# Antibody Fv variants against a Cro/CI family regulator

The target was a Cro/CI family transcriptional regulator from Pseudomonadota. The modelled binding site spanned its N-terminal region, a helix with its following loop, and a loop nearer the C-terminus.

Target sequence: MNLLEYMKPLSREELEDFAARCKTSAGQIKQVAYGHRRASAALAIDIDRETKGAVSCDQLRPDIDWAYLRSRQPSAA

Starting Fv: VH: QVQLVQSGAEVKKPGSSVKVSCKASGYTFGYSLVSWVRQAPGQGLEWIGGIVSYFDLTNYNAKFQGRVTITVDKSTTTAYMELSSLRSEDTAVYFCARTVHGETPLGMDVWGQGTTVTVSS VL: DIQMTQSPSSLSASVGDRVTITCKASQSVDNKLAWYQQKPGKAPKFLIYAASKLYSGVPDRFSGSGSGTDFTLTISSLQPEDFATYFCQQLYLAPFTFGQGTKLEIK

Predicted structure:
Amino acid sequence: MNLLEYMKPLSREELEDFAARCKTSAGQIKQVAYGHRRASAALAIDIDRETKGAVSCDQLRPDIDWAYLRSRQPSAA
Amino acid sequence: QVQLVQSGAEVKKPGSSVKVSCKASGYTFGYSLVSWVRQAPGQGLEWIGGIVSYFDLTNYNAKFQGRVTITVDKSTTTAYMELSSLRSEDTAVYFCARTVHGETPLGMDVWGQGTTVTVSS
Amino acid sequence: DIQMTQSPSSLSASVGDRVTITCKASQSVDNKLAWYQQKPGKAPKFLIYAASKLYSGVPDRFSGSGSGTDFTLTISSLQPEDFATYFCQQLYLAPFTFGQGTKLEIK
């Protein structure tokens, strides 16, 4: 699903809570959803995580080589 | 049937303002982006900006920032674009258009008939 | 801003010809590319969305292809009603810019 589809059924309070969990504002979520702004890589990851993959970082930032990043196993951290 | 009907032609002096209306029938604006696009005589299309009525969310092309205001009156289902400090370069046909939205913005499927704005001294 | 450059700027062709118009973006727009047809004195008509998908009611002689930066509109067999100006538009990132247009004229 896309970000607009995800956020449409949310109440104002639910959208504000979602945005806070992504370390941003409801206004920024709306601007990203309408293509007025691109999500940063960090925001794309936060949205992917907080939607449990329903809105993927691949969709939000198709210019980033996520497949390369996934294929490189995490270093010891 | 979805239609966008715009206000009539305008002749304006430099330095004045123009406000073009765009009335929707067959749908309400809702979550749809309503865009304004202009076309100078013999020229291409230029995106001015848009509004999403449900969120009161606006975005303007930086070229017009500070001179343009886009609004919606939900009670009359009418969008407005006001352009101030008019110059001769602002002479154009001004269109409103609905953006079709699937997974992302897809394109502008319904267009108003256009409003000719002529700026002359 | 993402610049959209069309080529050619104008084109002469005959009824029945196969016509190809290209559109190039200054940076990737994924598949977020639309095509429009405009006749003099009229509003643009929506033809193609998502680079390759035909809008409802558009004849199947129109097709679109491409992704990223390079896009093509093809008319497989030109009809008299296809003489018009064609525009591409990116819808990846605002401002949602248009190409400068391609005028298709009768030879």

Antibody residues are marked HC (heavy chain) or LC (light chain), and unmarked residues belong to the target. Numbering is sequential along each chain. All structures and binding outcomes were computed rather than measured.

In the starting model, the HC loops surrounded Y34 and reached N2 and K8, while CDR-L3 lay along G35 to R38. Each variant was made from the running best and compared with it.

## HC N59S and LC A94Y

HC N59S with LC A94Y was predicted to diminish binding. Both original residues had touched H36, and LC A94 had shared a backbone hydrogen bond with G35. Tyrosine may have crowded this close approach, but the variant had no reliable pose to confirm it.

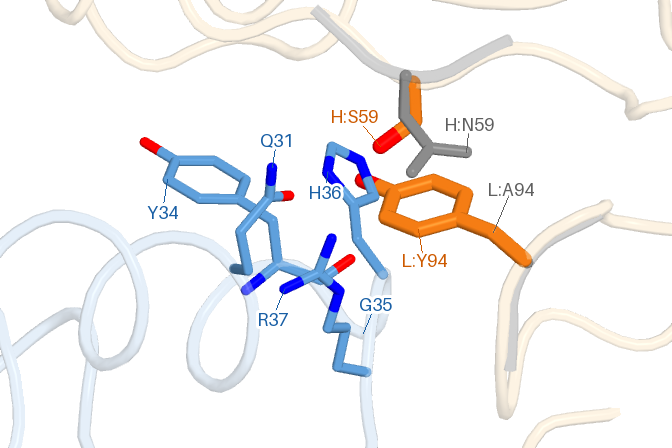
LC A94Y and HC N59S are overlaid on the earlier pose near G35 and H36, with old side chains gray, new ones orange and target residues blue. Dashes in these pictures mark polar contacts in a single prediction; some don't hold up in repeat predictions, and the text doesn't count them.

## LC Y92F and LC F96T

With LC Y92F and LC F96T, computed binding went down sharply. LC Y92 had rested against R38, and LC F96 against G35 and H36. The variant could not be placed with confidence, perhaps because it lacked a hydroxyl at one position and an entire ring at the other.

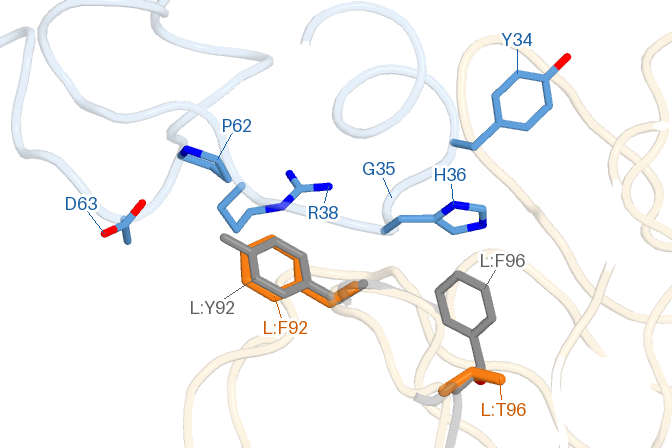
LC Y92F and LC F96T are overlaid on the earlier pose beside G35, H36 and R38.

## HC N59L and HC E103D

The variant carrying HC N59L and HC E103D was superior by the score and became the running best. HC L59 kept the H36 contact, offering the ring a nonpolar surface. The shorter HC D103 touched Q59 instead of hydrogen-bonding to N2. HC P105 gained contact with Y34, while HC L57 lost Q31 and H36, and LC F96 lost H36. These mixed changes did not clearly explain the gain.

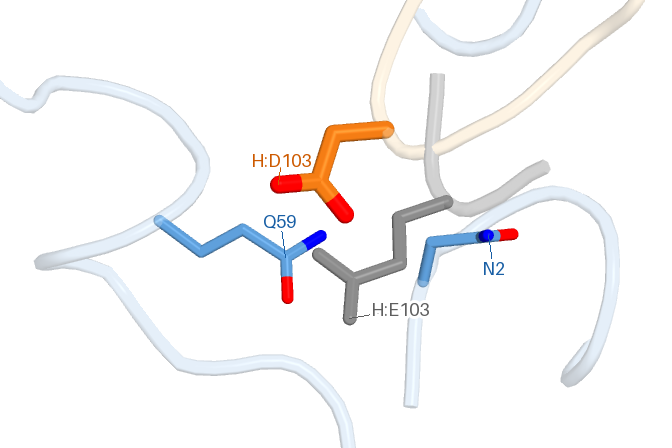
HC E103D is shown with N2 and Q59.

## HC Y31F and HC V52Y

Predicted binding was much weaker with HC Y31F and HC V52Y. Phenylalanine lacked the hydroxyl that had bonded HC Y31 to the K8 backbone, and tyrosine added bulk where HC V52 had met Y34. Crowding was plausible, although no dependable structure emerged.

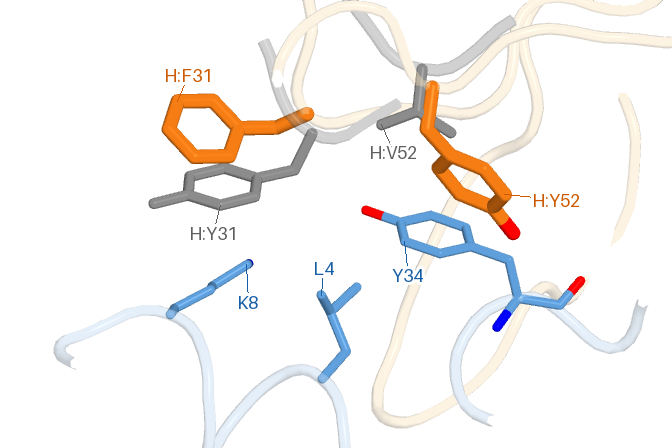
HC Y31F and HC V52Y are superimposed on the earlier pose near L4, K8 and Y34.

## HC D103S and LC L93Y

Together, HC D103S and LC L93Y were expected to reduce affinity greatly. HC D103 had touched Q59, and LC L93 had lain against R37 and R38. A larger ring may have fitted that loop poorly, but the new contacts were uncertain.

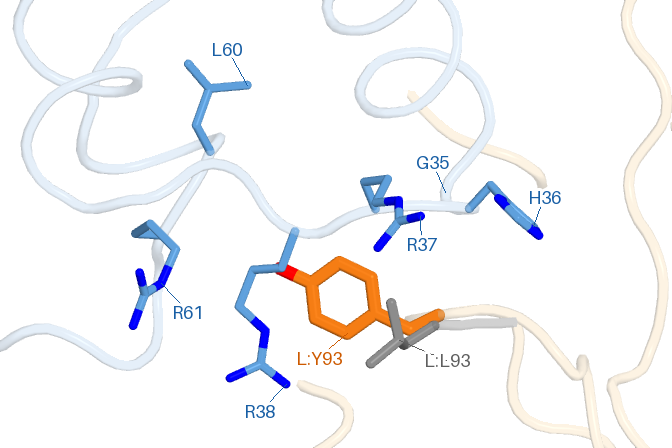
LC L93Y is shown beside the target loop from G35 to R38.

## HC L33E and HC D103E

HC L33E with HC D103E was predicted to boost binding substantially, and this variant became the running best. HC L33 had only grazed Y34, whereas HC E33 hydrogen-bonded to H36, whose ring NH is a natural partner for a carboxylate. The restored HC E103 contacted M1 and N2 and bonded to the N2 backbone, despite the nearby negative charge of E5.

The backbone of HC H101 gained a bond to N2 as that of HC G102 lost one. LC F96 regained H36, while HC H101 left L4 and HC P105 left Y34. The new polar contacts probably contributed, but neither mutation was tested alone.

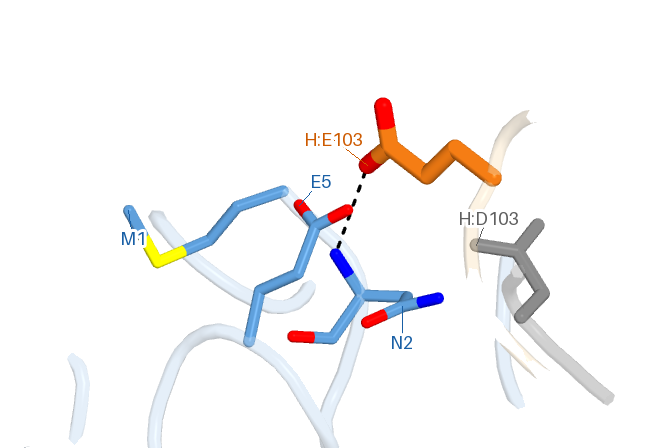
HC D103E is shown near M1, N2 and E5, with the old binder laid onto the new pose.

## HC Y31F and HC L59N

Combining HC Y31F with HC L59N gave a variant that was inferior by the score. HC F31 still lay against K8 and kept its backbone bond to Y34, but the hydroxyl bond to K8 disappeared, as did the bond from HC H101 to N2. HC N59 still touched H36. The missing bonds, a more polar surface against H36, or both could have been responsible.

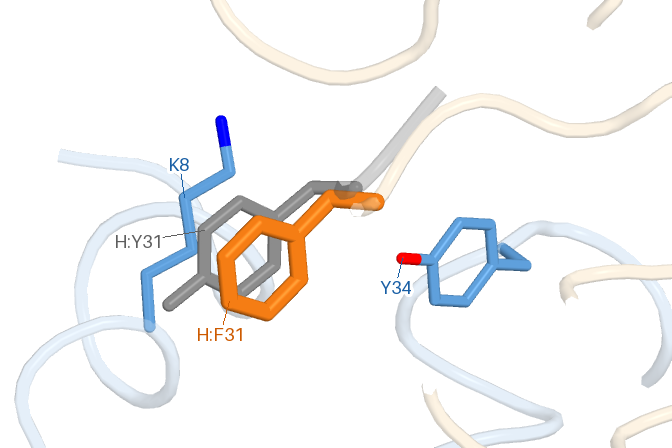
HC Y31F is shown with K8 and Y34.

## HC F55I and LC Y92F

After HC F55I and LC Y92F, computed binding dropped steeply. HC F55 had spanned M7, K30 and Y34, a patch that isoleucine may have been too small to cover. In the running best, LC Y92 touched R38 and P62 and bonded to R38 through its backbone. Without a trustworthy pose, the fate of these contacts was unknown.

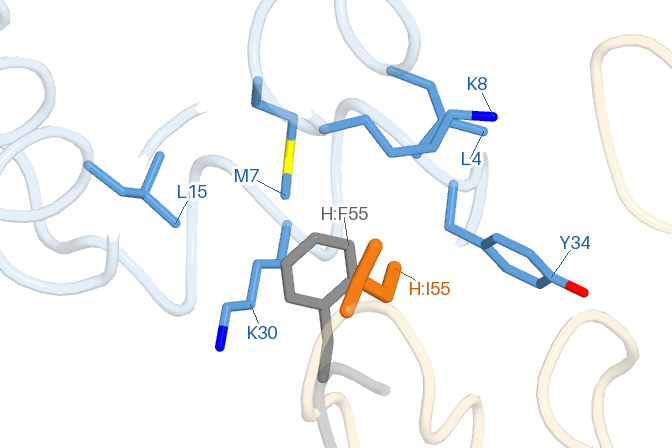
HC F55I is shown among M7, K30 and Y34.

## HC E33W and LC D30I

The pair HC E33W and LC D30I was far inferior by the score. Both mutations replaced acids with hydrophobic groups, removing the carboxylate bonded to H36 and altering the contact with P62. Lost polar pairing or added bulk may have mattered, though the binding geometry remained unresolved.

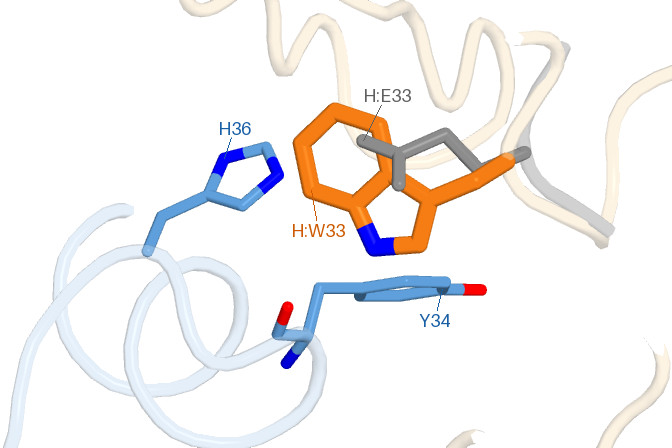
HC E33W is overlaid on the earlier pose beside Y34 and H36.

## HC Y31D and HC E103H

HC Y31D and HC E103H were predicted to diminish binding markedly. Aspartate probably could not reproduce the tyrosine's packing along K8, and histidine changed both shape and charge beside M1 and N2. No new contacts could be assigned reliably.

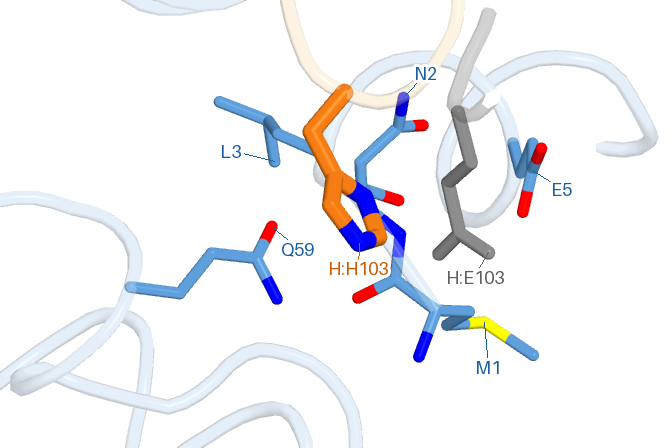
HC E103H is superimposed on the earlier pose near M1, N2 and E5.

## HC L57H and HC H101D

With HC L57H and HC H101D, predicted binding was far weaker. In the running best, HC L57 contacted K30, Q31, Y34 and H36, while HC H101 touched Y34 and bonded to N2. More polar replacements may have disrupted the packing around Y34, but the model was too uncertain to show this.

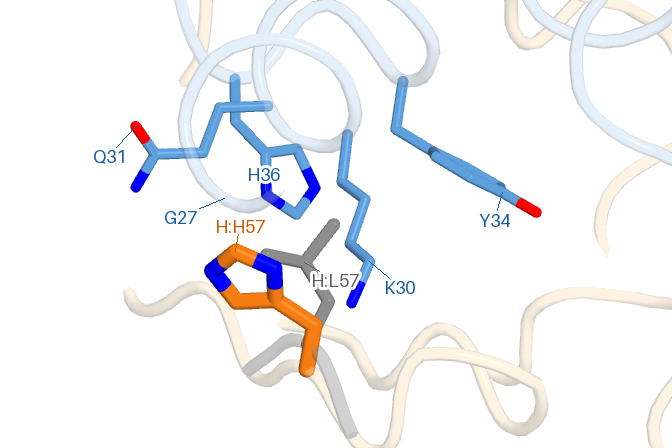
HC L57H is overlaid on the earlier pose among K30, Q31, Y34 and H36.

## HC Y31N and HC E103K

Introducing HC Y31N and HC E103K was expected to reduce affinity severely. Asparagine removed the ring against K8, and lysine replaced the glutamate bonded to N2. No convincing pose was obtained, and any attraction between the lysine and E5 was evidently insufficient to rescue the pair.

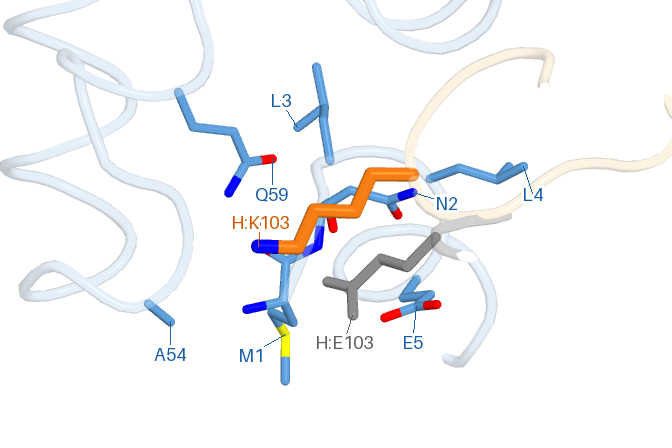
HC E103K is laid onto the earlier pose near M1, N2 and E5.

## HC G102I and HC E103T

Computed binding went down heavily with HC G102I and HC E103T. HC G102 had just brushed N2 and E5. Two beta-branched residues may have restricted the loop, and threonine lacked glutamate's reach toward N2, although the resulting arrangement was unclear.

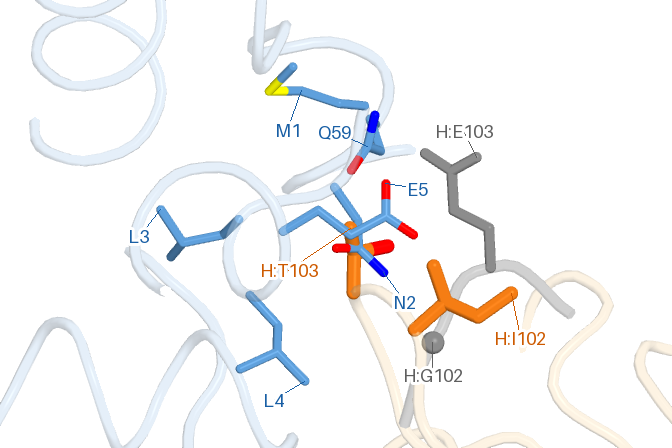
HC G102I and HC E103T are overlaid on the earlier pose beside M1, N2 and E5.

## HC Y31W and LC F96Y

The variant with HC Y31W and LC F96Y was greatly inferior by the score. HC W31 touched L4 as well as K8 and kept its backbone bond to Y34, but lost the bond to K8. LC Y96 hydrogen-bonded to the Y34 backbone instead of packing against G35 and H36. The new contacts apparently did not compensate for those lost.

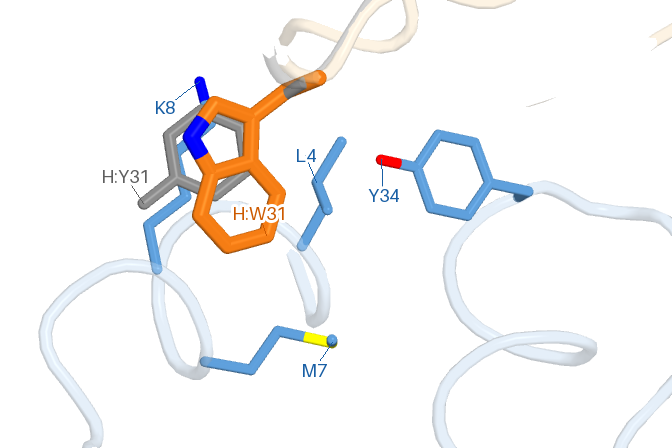
HC Y31W is shown with L4, M7, K8 and Y34.

## HC H101G and HC E103R

HC H101G plus HC E103R was predicted to diminish binding strongly. Glycine removed a ring from beside Y34 and may have loosened CDR-H3, while arginine put a long cation in place of the acid at N2. The complex could not be modelled reliably.

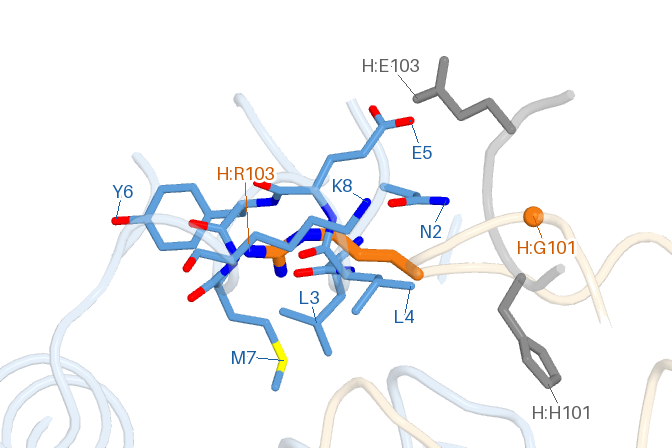
HC H101G and HC E103R are superimposed on the earlier pose along target residues N2 to K8.

## HC L57I and LC F96Y

Predicted binding was much weaker for HC L57I with LC F96Y. Both original residues had bordered H36, where earlier side-chain branching or an added hydroxyl may have spoiled a close fit. The pose was too doubtful to distinguish these possibilities.

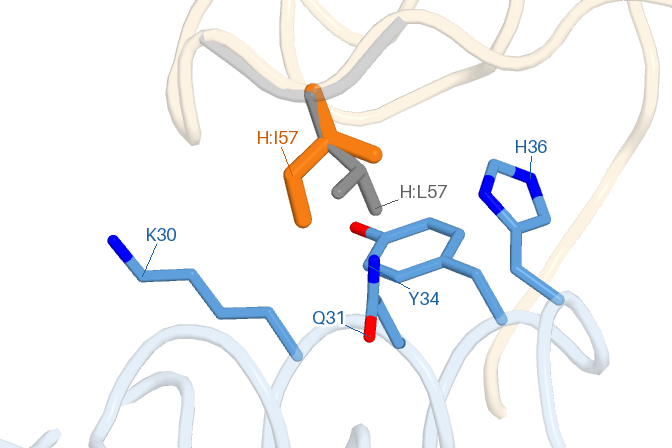
HC L57I is overlaid on the earlier pose near K30, Q31, Y34 and H36.

## HC L33E and HC N59L in the final design

The overall best design differed from the start by HC L33E and HC N59L, with HC E103 restored. Its predicted binding was much stronger than that of the starting Fv, and its interface was modelled with confidence.

Final Fv: VH: QVQLVQSGAEVKKPGSSVKVSCKASGYTFGYSEVSWVRQAPGQGLEWIGGIVSYFDLTLYNAKFQGRVTITVDKSTTTAYMELSSLRSEDTAVYFCARTVHGETPLGMDVWGQGTTVTVSS VL: DIQMTQSPSSLSASVGDRVTITCKASQSVDNKLAWYQQKPGKAPKFLIYAASKLYSGVPDRFSGSGSGTDFTLTISSLQPEDFATYFCQQLYLAPFTFGQGTKLEIK

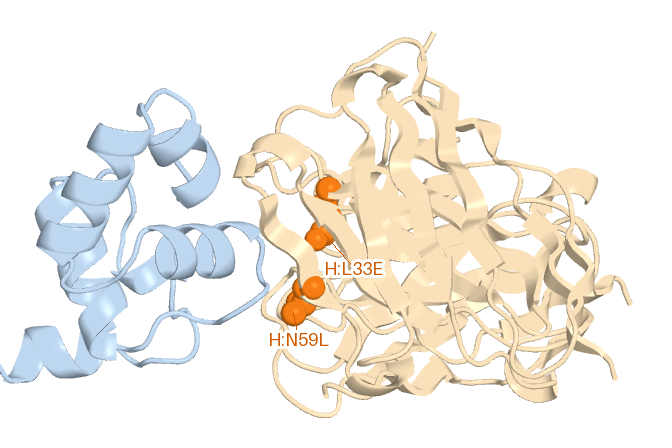
The whole final complex is shown with the target pale blue, the binder pale orange, and the HC L33E and HC N59L side chains as orange spheres.

The predictions favored close packing around Y34 and H36, supported by specific hydrogen bonds. Because mutations came in pairs, preferences at single positions remained inferences. The favored core had aliphatic side chains at HC V52, HC L57 and HC L59, rings at HC F55, HC H101 and LC F96, and an acid at HC E33 to pair with H36. Toward the target's N-terminus, HC Y31 supplied a ring and hydroxyl for K8, and HC E103 a long acidic side chain for N2. Along the target loop, the small LC A94 bonded to G35, LC L93 covered R37 and R38, and LC Y92 bridged R38 and P62.

The predictions argued against added bulk at HC 33, HC 52, HC 102, LC 93 and LC 94, loss of the interface rings, and basic residues at HC 103. Even conservative replacements of HC Y31, HC L57, LC Y92 and LC F96 appeared only in variants with weaker predicted binding.